The target was an endonuclease from a Planctomycetota bacterium, possibly a single domain of that protein, and the binder was a nanobody (VHH).

Target sequence: MGNSCVKEVGAGIGQRVVVVLPLPPRELSPNARPHWAAKARAVRQYRETAYLSSLAVRPARPLHAARVTSRFFFRTQRRRDRDNLLASLKPAFDGIADARVVANDAGMIHMPVEQYVDRTDPRVEIAVETLP

Starting nanobody: QVQLVESGGGLVRPGGSLRLSCAASGSFLSNSWPGWYRQAPGKQRELVARITPGGSTIYADSVKGRFTISRDNAKNAVYLQMNSLKPEDTAVYYCNAINSDDASKPYWGQGTQVTVSS

The predicted pose of the binder on its target:
Amino acid sequence: MGNSCVKEVGAGIGQRVVVVLPLPPRELSPNARPHWAAKARAVRQYRETAYLSSLAVRPARPLHAARVTSRFFFRTQRRRDRDNLLASLKPAFDGIADARVVANDAGMIHMPVEQYVDRTDPRVEIAVETLP
Amino acid sequence: QVQLVESGGGLVRPGGSLRLSCAASGSFLSNSWPGWYRQAPGKQRELVARITPGGSTIYADSVKGRFTISRDNAKNAVYLQMNSLKPEDTAVYYCNAINSDDASKPYWGQGTQVTVSS
């Protein structure tokens, strides 16, 4: 259902891109209490990683209003707070906006975070698609 | 302490091929997201290709079908096979790697020049 929707939306009616990233550094978790310099470095680096990854897949024109679905793939199953997961991606969303995938991050409407297990490929997939 | 060493750049005619290599010490690349980025004069650095620890590949639209990223974990190396080269592929190509468990410290190579010219 989701994959077929992506293909149909991408053909002349709306646009969908997927930015694939490593899992966010632990310093970006709202529950973490890192030294401020370590957190600042993590913010800069994850934002830059997201920016560079977004340039490779950005649409010809920035999306003005976009639905954003963030999918986490962890090596192991354990309880994780969805709001904390979303918060850890703030630098990634800033990087996506820096690459002009969206006009600005205020136009992102975040869907509930999804979580999966993938023992070989831990990652985050951030799908950004136009609202109808 | 991780060092990334690129090789394989050079001058090639349009339509030609080059293979870039990036070697790292130890086994660092097996648990990493190695990739290739490029930067042409006056342009922003852009992702060319990346490979995940599990072997999935990601390519910029401009290189799909022409470039292939691969990894050899036994040699702790990552490669970029570049076929059907065009003048617009001219750039400095950088190897990059991000540890799967610590995305706050990406590692960069020094870059290798690729020039596609008649």

The site combined a proline-rich stretch (V20 to E27), a helical face (Q45 to V57), and a patch formed by R75 and T120 to R123. The nanobody initially met it with all three CDR loops and several framework residues. Numbering runs sequentially along each chain, not by an antibody scheme. All structures and binding effects described here were computed, and none were measured. Each round altered the parent sequence, meaning the best design up to that point.

Round 1 tested W33F+P106N, and predicted affinity increased. In CDR1, the smaller phenylalanine covered the same target residues as tryptophan had: V20, L21, P22 and R123. An aromatic ring suits such a surface, since even arginine has a nonpolar stem. In CDR3, P106 had rested against target Q45, whereas N106 only grazed T49. Neither substitution could be credited alone, and both entered the parent sequence.

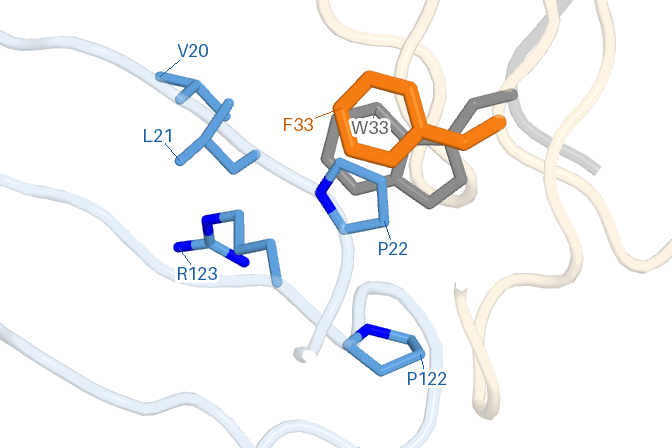
W33F near target V20, L21, P22 and R123, with the old side chain gray, the new one orange and target residues blue. The close-ups each come from a single predicted structure, whose polar contacts are dashed; some don't hold up in repeat predictions, and the text doesn't count them.

With P53S+S100F in round 2, the modelled interaction got much weaker, and no reliable binding arrangement emerged. P53 in CDR2 had lain against target D121 and P122, while S100 in CDR3 had brushed L23, R75 and P122. Losing proline's rigidity or forcing a ring into a small space could each have been responsible. The pair was dropped.

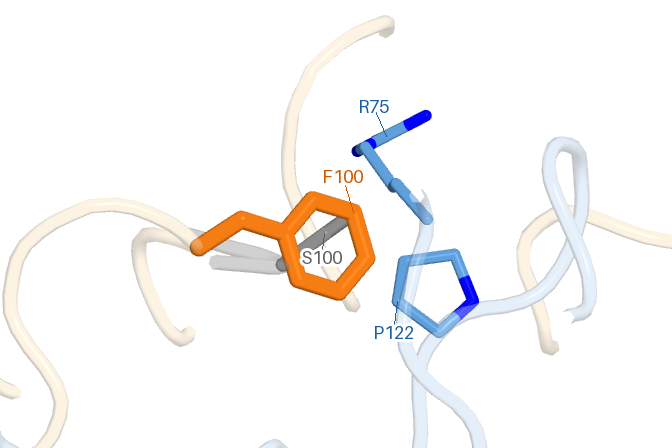
S100F beside target R75 and P122, with the variant overlaid on the parent's pose.

Round 3 made the single CDR3 substitution A103V, which was predicted to be very damaging and was discarded. Alanine had nestled against target P25 and Y46. Valine touched P22 and P25 but no longer Y46, and the binder's I98 lost contact with target P22. The likely inference was that this spot had little room for a branched side chain.

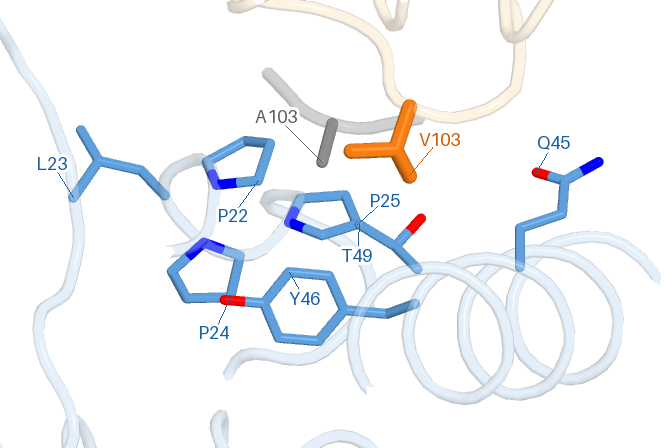
A103V among target P22 to P25, Y46 and T49.

The round 4 variant, F33W+D101Y+A103P, was predicted to bind more weakly. Tryptophan covered the same target residues as phenylalanine. In CDR3, Y101 replaced a salt bridge to target R75 with a hydrogen bond, and P103 kept target P25 but lost Y46, as valine had. The binder's N31 also lost its hydrogen bond to R75. The blame could not be divided, and the parent sequence stood.

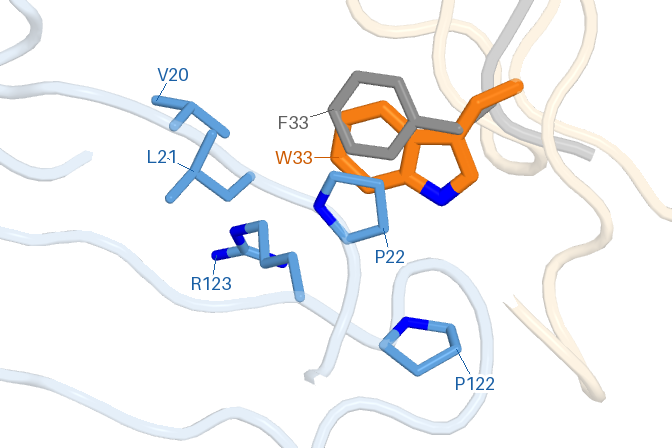
F33W against target V20, L21, P22 and R123.

Round 5 introduced N31Q+T52K+S104R and brought a large predicted loss. The variant could not be placed convincingly on the target and was set aside. In the parent, N31 had hydrogen-bonded to target R75, T52 had done so to D121, and S104 had sat against P25. Every replacement was longer, so crowding was plausible, though no single culprit could be identified.

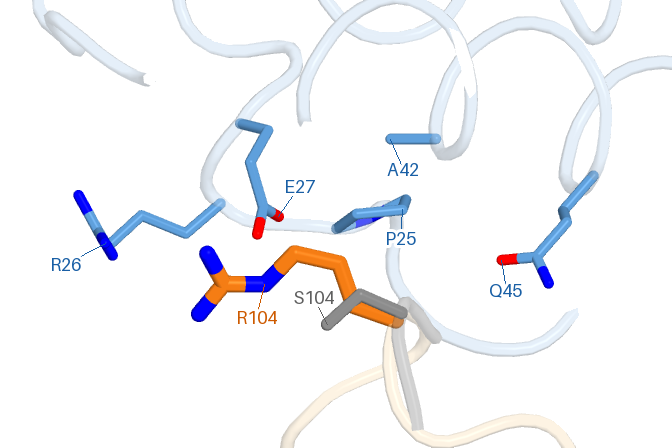
S104R near target P25, R26 and E27, with the variant superimposed on the parent's pose.

In round 6, F33L+S56E+S104G lowered predicted affinity sharply, leaving the binding mode uncertain. Leucine removed the ring from the target's V20 to P22 stretch, and glycine removed the side chain beside P25. In CDR2, glutamate put a negative charge where serine had skimmed target D121. Any of these might have hurt, and none was kept.

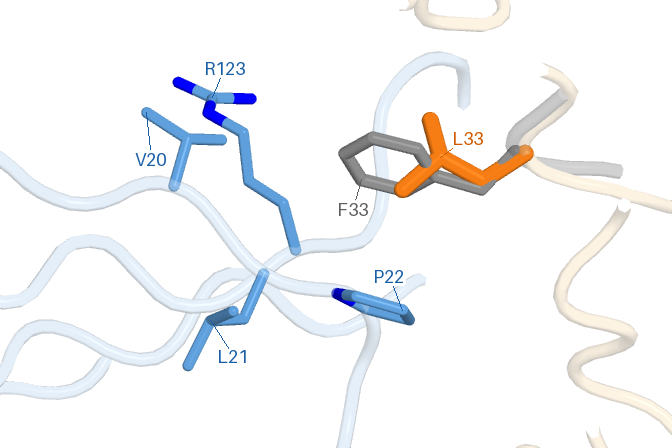
F33L by target V20, L21, P22 and R123, with the variant mapped onto the parent's pose.

Round 7 tried S100A alone, for a large predicted gain. Serine had made only glancing contact with target L23, R75 and P122, and alanine just brushed the latter two. The binder's A103 even lost touch with target Y46, so the contacts did not explain the improvement. Perhaps removing a hydroxyl that lacked a good partner made the loop easier to bury. A100 joined the parent sequence.

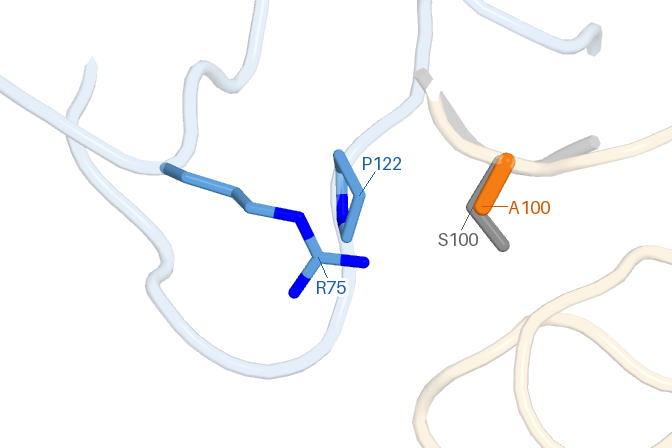
S100A next to target R75 and P122.

Round 8 changed CDR1 with N31D, and the modelled interaction got weaker. The hydrogen bond to target R75 became a salt bridge, A100 gained a backbone hydrogen bond with target L23, and A103 regained Y46. These contacts looked favorable and did not account for the loss. A salt bridge must repay the cost of stripping water from its charges, so its presence guarantees nothing. The parent kept N31.

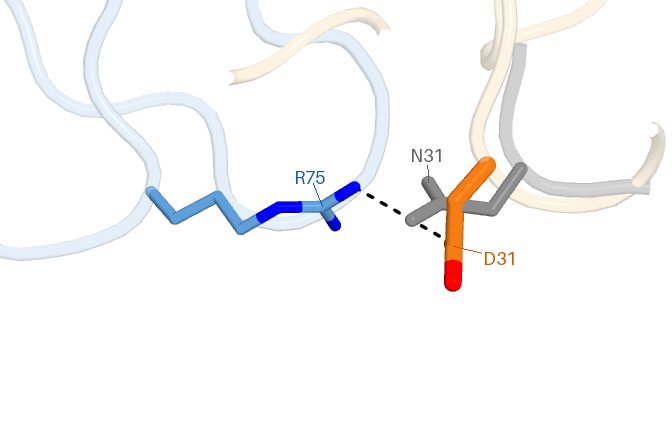
N31D facing target R75.

P53L+G54R, both in CDR2, made up round 9 and were predicted to be very damaging. L53 still lay against target D121 and P122. G54 had hydrogen-bonded through its backbone to target T120 and D121, whereas arginine formed salt bridges with D118 and D121 but came near the positive R123. The pose shifted, and framework W108 left target L52. Proline and glycine may have been shaping this turn, and both were retained.

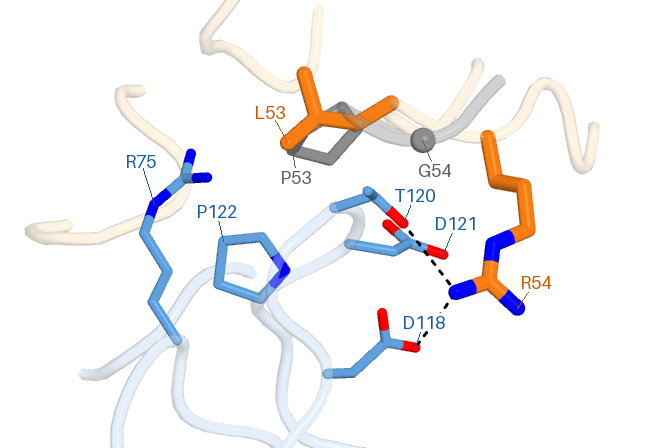
G54R and P53L near target R75, D118 and T120 to P122.

Round 10 tested F33N, which was predicted to bind more weakly. In the current parent, the ring had spanned target L21, P22 and R123, but asparagine reached only P22. This isolated change suggested that the patch needed a broad nonpolar face, which a small amide could not supply. F33 stayed.

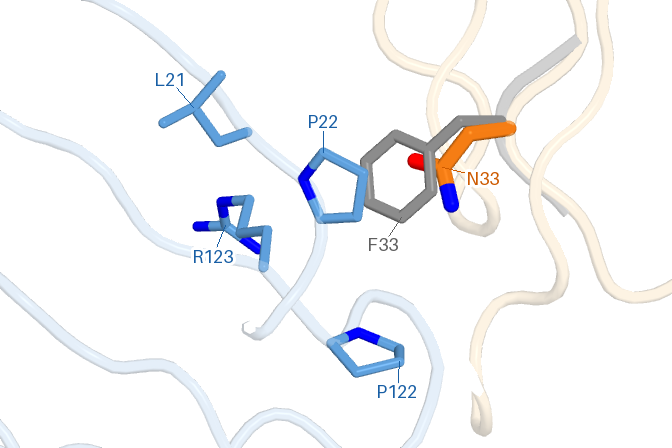
F33N beside target L21, P22, P122 and R123.

For round 11 the substitutions were N31T+P53L+I98Y, and predicted affinity decreased greatly. T31 gave up the hydrogen bond to target R75, while L53 stayed by D121 and P122. In CDR3, Y98 kept isoleucine's contacts with target P22 and T49 and added a hydrogen bond to T49. However, R50 in CDR2 lost its hydrogen bonds to the target's V20 backbone and S53. The variant was rejected. Again a replacement of P53 accompanied a large loss, though it was never tested alone.

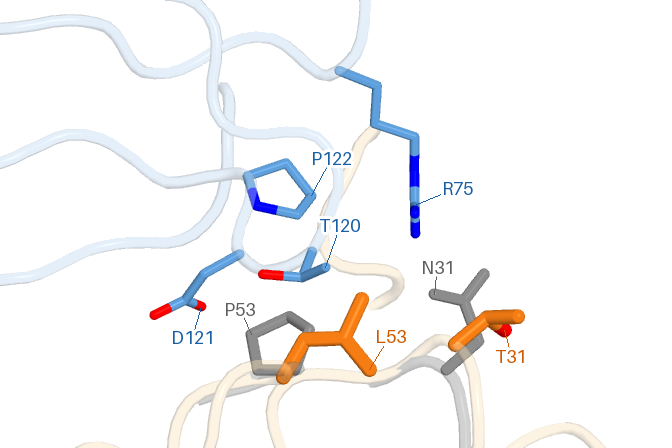
P53L and N31T near target R75 and T120 to P122.

Round 12 combined N31D+P34L+K105D, and the variant was predicted to bind more tightly. D31 again formed a salt bridge with target R75, while position 34 in CDR1 made no lasting target contact as either proline or leucine. In CDR3, K105 had not engaged the target, but D105 paired with R26. Because N31D alone had been unfavorable, the benefit probably came from the other substitutions or from the combination. Reversing the charge near an arginine was an appealing explanation, but L34 might also have reshaped its loop. All three passed into the parent sequence.

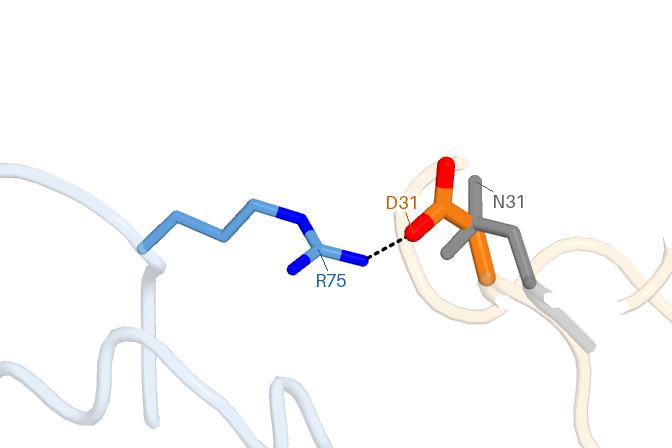
N31D alongside target R75.

In round 13, S56A+D101V+D102Q left predicted affinity about the same. Position 56 still only skimmed target D121. V101 traded the salt bridge to target R75 for nonpolar contact with L23, keeping P122. In CDR3, Q102 gave up a salt bridge to target R26 but kept the hydrogen bond to its backbone, and replaced a like-charge encounter with E27 by a hydrogen bond. Gains and losses may have cancelled, and the parent was unchanged.

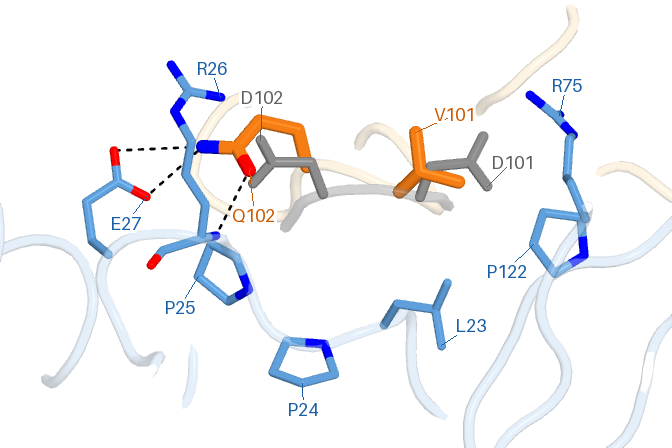
D102Q and D101V near target L23 to E27, R75 and P122.

Round 14 altered CDR2 with T57D+I58L, which was predicted to be tolerated without benefit. D57 lost threonine's backbone hydrogen bond with target G2. L58 kept isoleucine's contact with target V57 and also reached A56, while the binder's R50 let go of the V20 backbone. This helical surface apparently accepted either aliphatic side chain. Neither substitution was adopted.

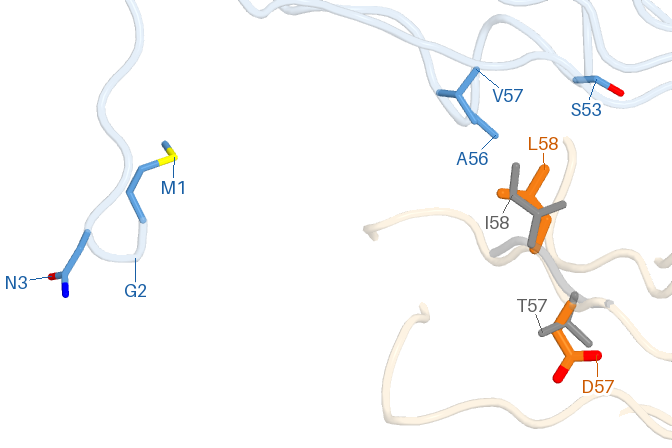
I58L and T57D near target G2, S53, A56 and V57.

With D31V in round 15, the modelled interaction was essentially unchanged. Valine barely reached target R75, so the salt bridge disappeared at no evident cost. In line with round 8, this suggested that a charge at position 31 contributed little. The parent kept D31.

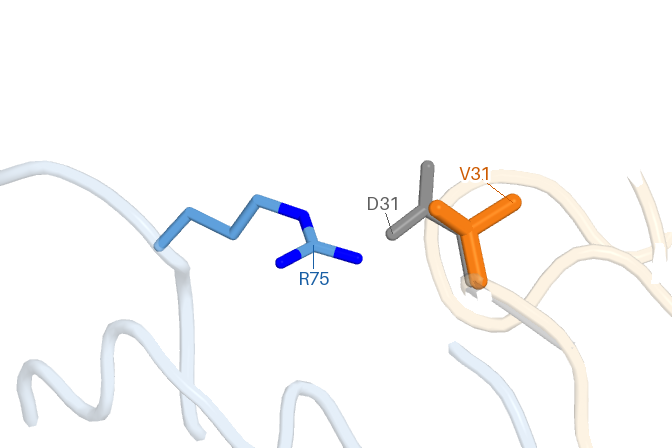
D31V close to target R75.

Round 16 tested D101E, which was predicted to be neutral and was not carried forward. The longer glutamate preserved the salt bridge to target R75 and the contact with P122, and also touched L23. Together with round 13, this implied some latitude in both length and charge at position 101.

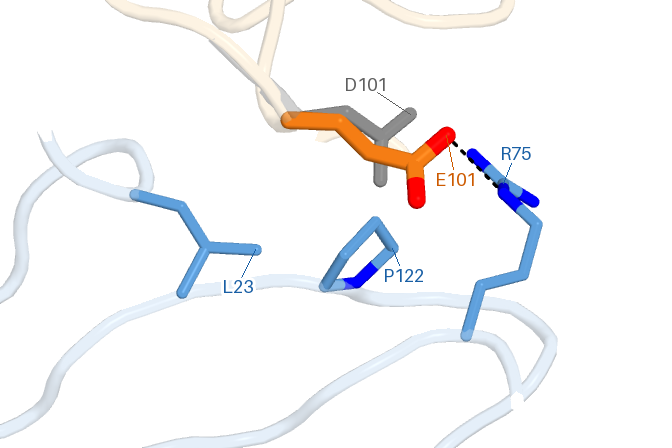
D101E among target L23, R75 and P122.

The best design overall came from round 12 and carried N31D+W33F+P34L+S100A+K105D+P106N. It was predicted to bind much more tightly than the starting nanobody, with a confidently modelled interface.

Final nanobody: QVQLVESGGGLVRPGGSLRLSCAASGSFLSDSFLGWYRQAPGKQRELVARITPGGSTIYADSVKGRFTISRDNAKNAVYLQMNSLKPEDTAVYYCNAINADDASDNYWGQGTQVTVSS

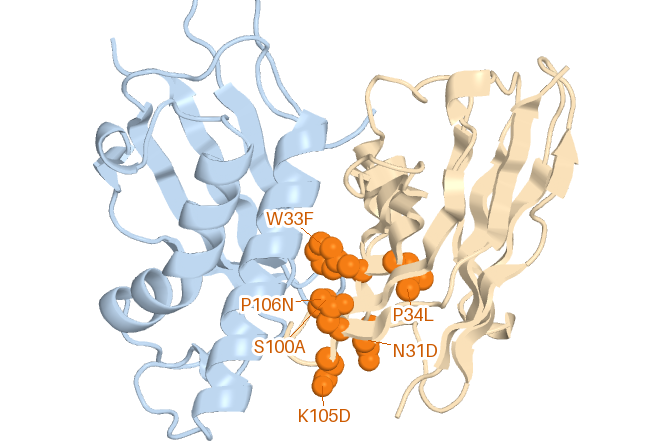
The final complex, with the target pale blue, the binder pale orange and side chains that differ from the start as orange spheres.

Taken together, the predictions favored a binder that fitted closely around the target's proline-rich stretch. Position 33 did best with an aromatic ring, phenylalanine in the best design, over target V20 to P22 and R123. Alanine was preferred at 100, near target L23 and P122, and at 103, against P25 and Y46. The best design also kept T52, P53 and G54 by target D121 and placed D105 opposite R26, although these were never tested singly. Binder Y37, I58 and I98 supplied nonpolar contact with the helical face, while Q44 and R50 added hydrogen bonds to target Y51 and the V20 backbone.

The predictions argued against a small polar residue at 33, branching at 103 and, less certainly, bulk at 100 or changes to the turn at 52 to 54. Positions 31 and 101 could each lose a salt bridge to target R75 without an evident net cost, and extra charge pairs were no assurance of a predicted gain. The models most clearly favored small side chains at 100 and 103 and a flat nonpolar ring at 33.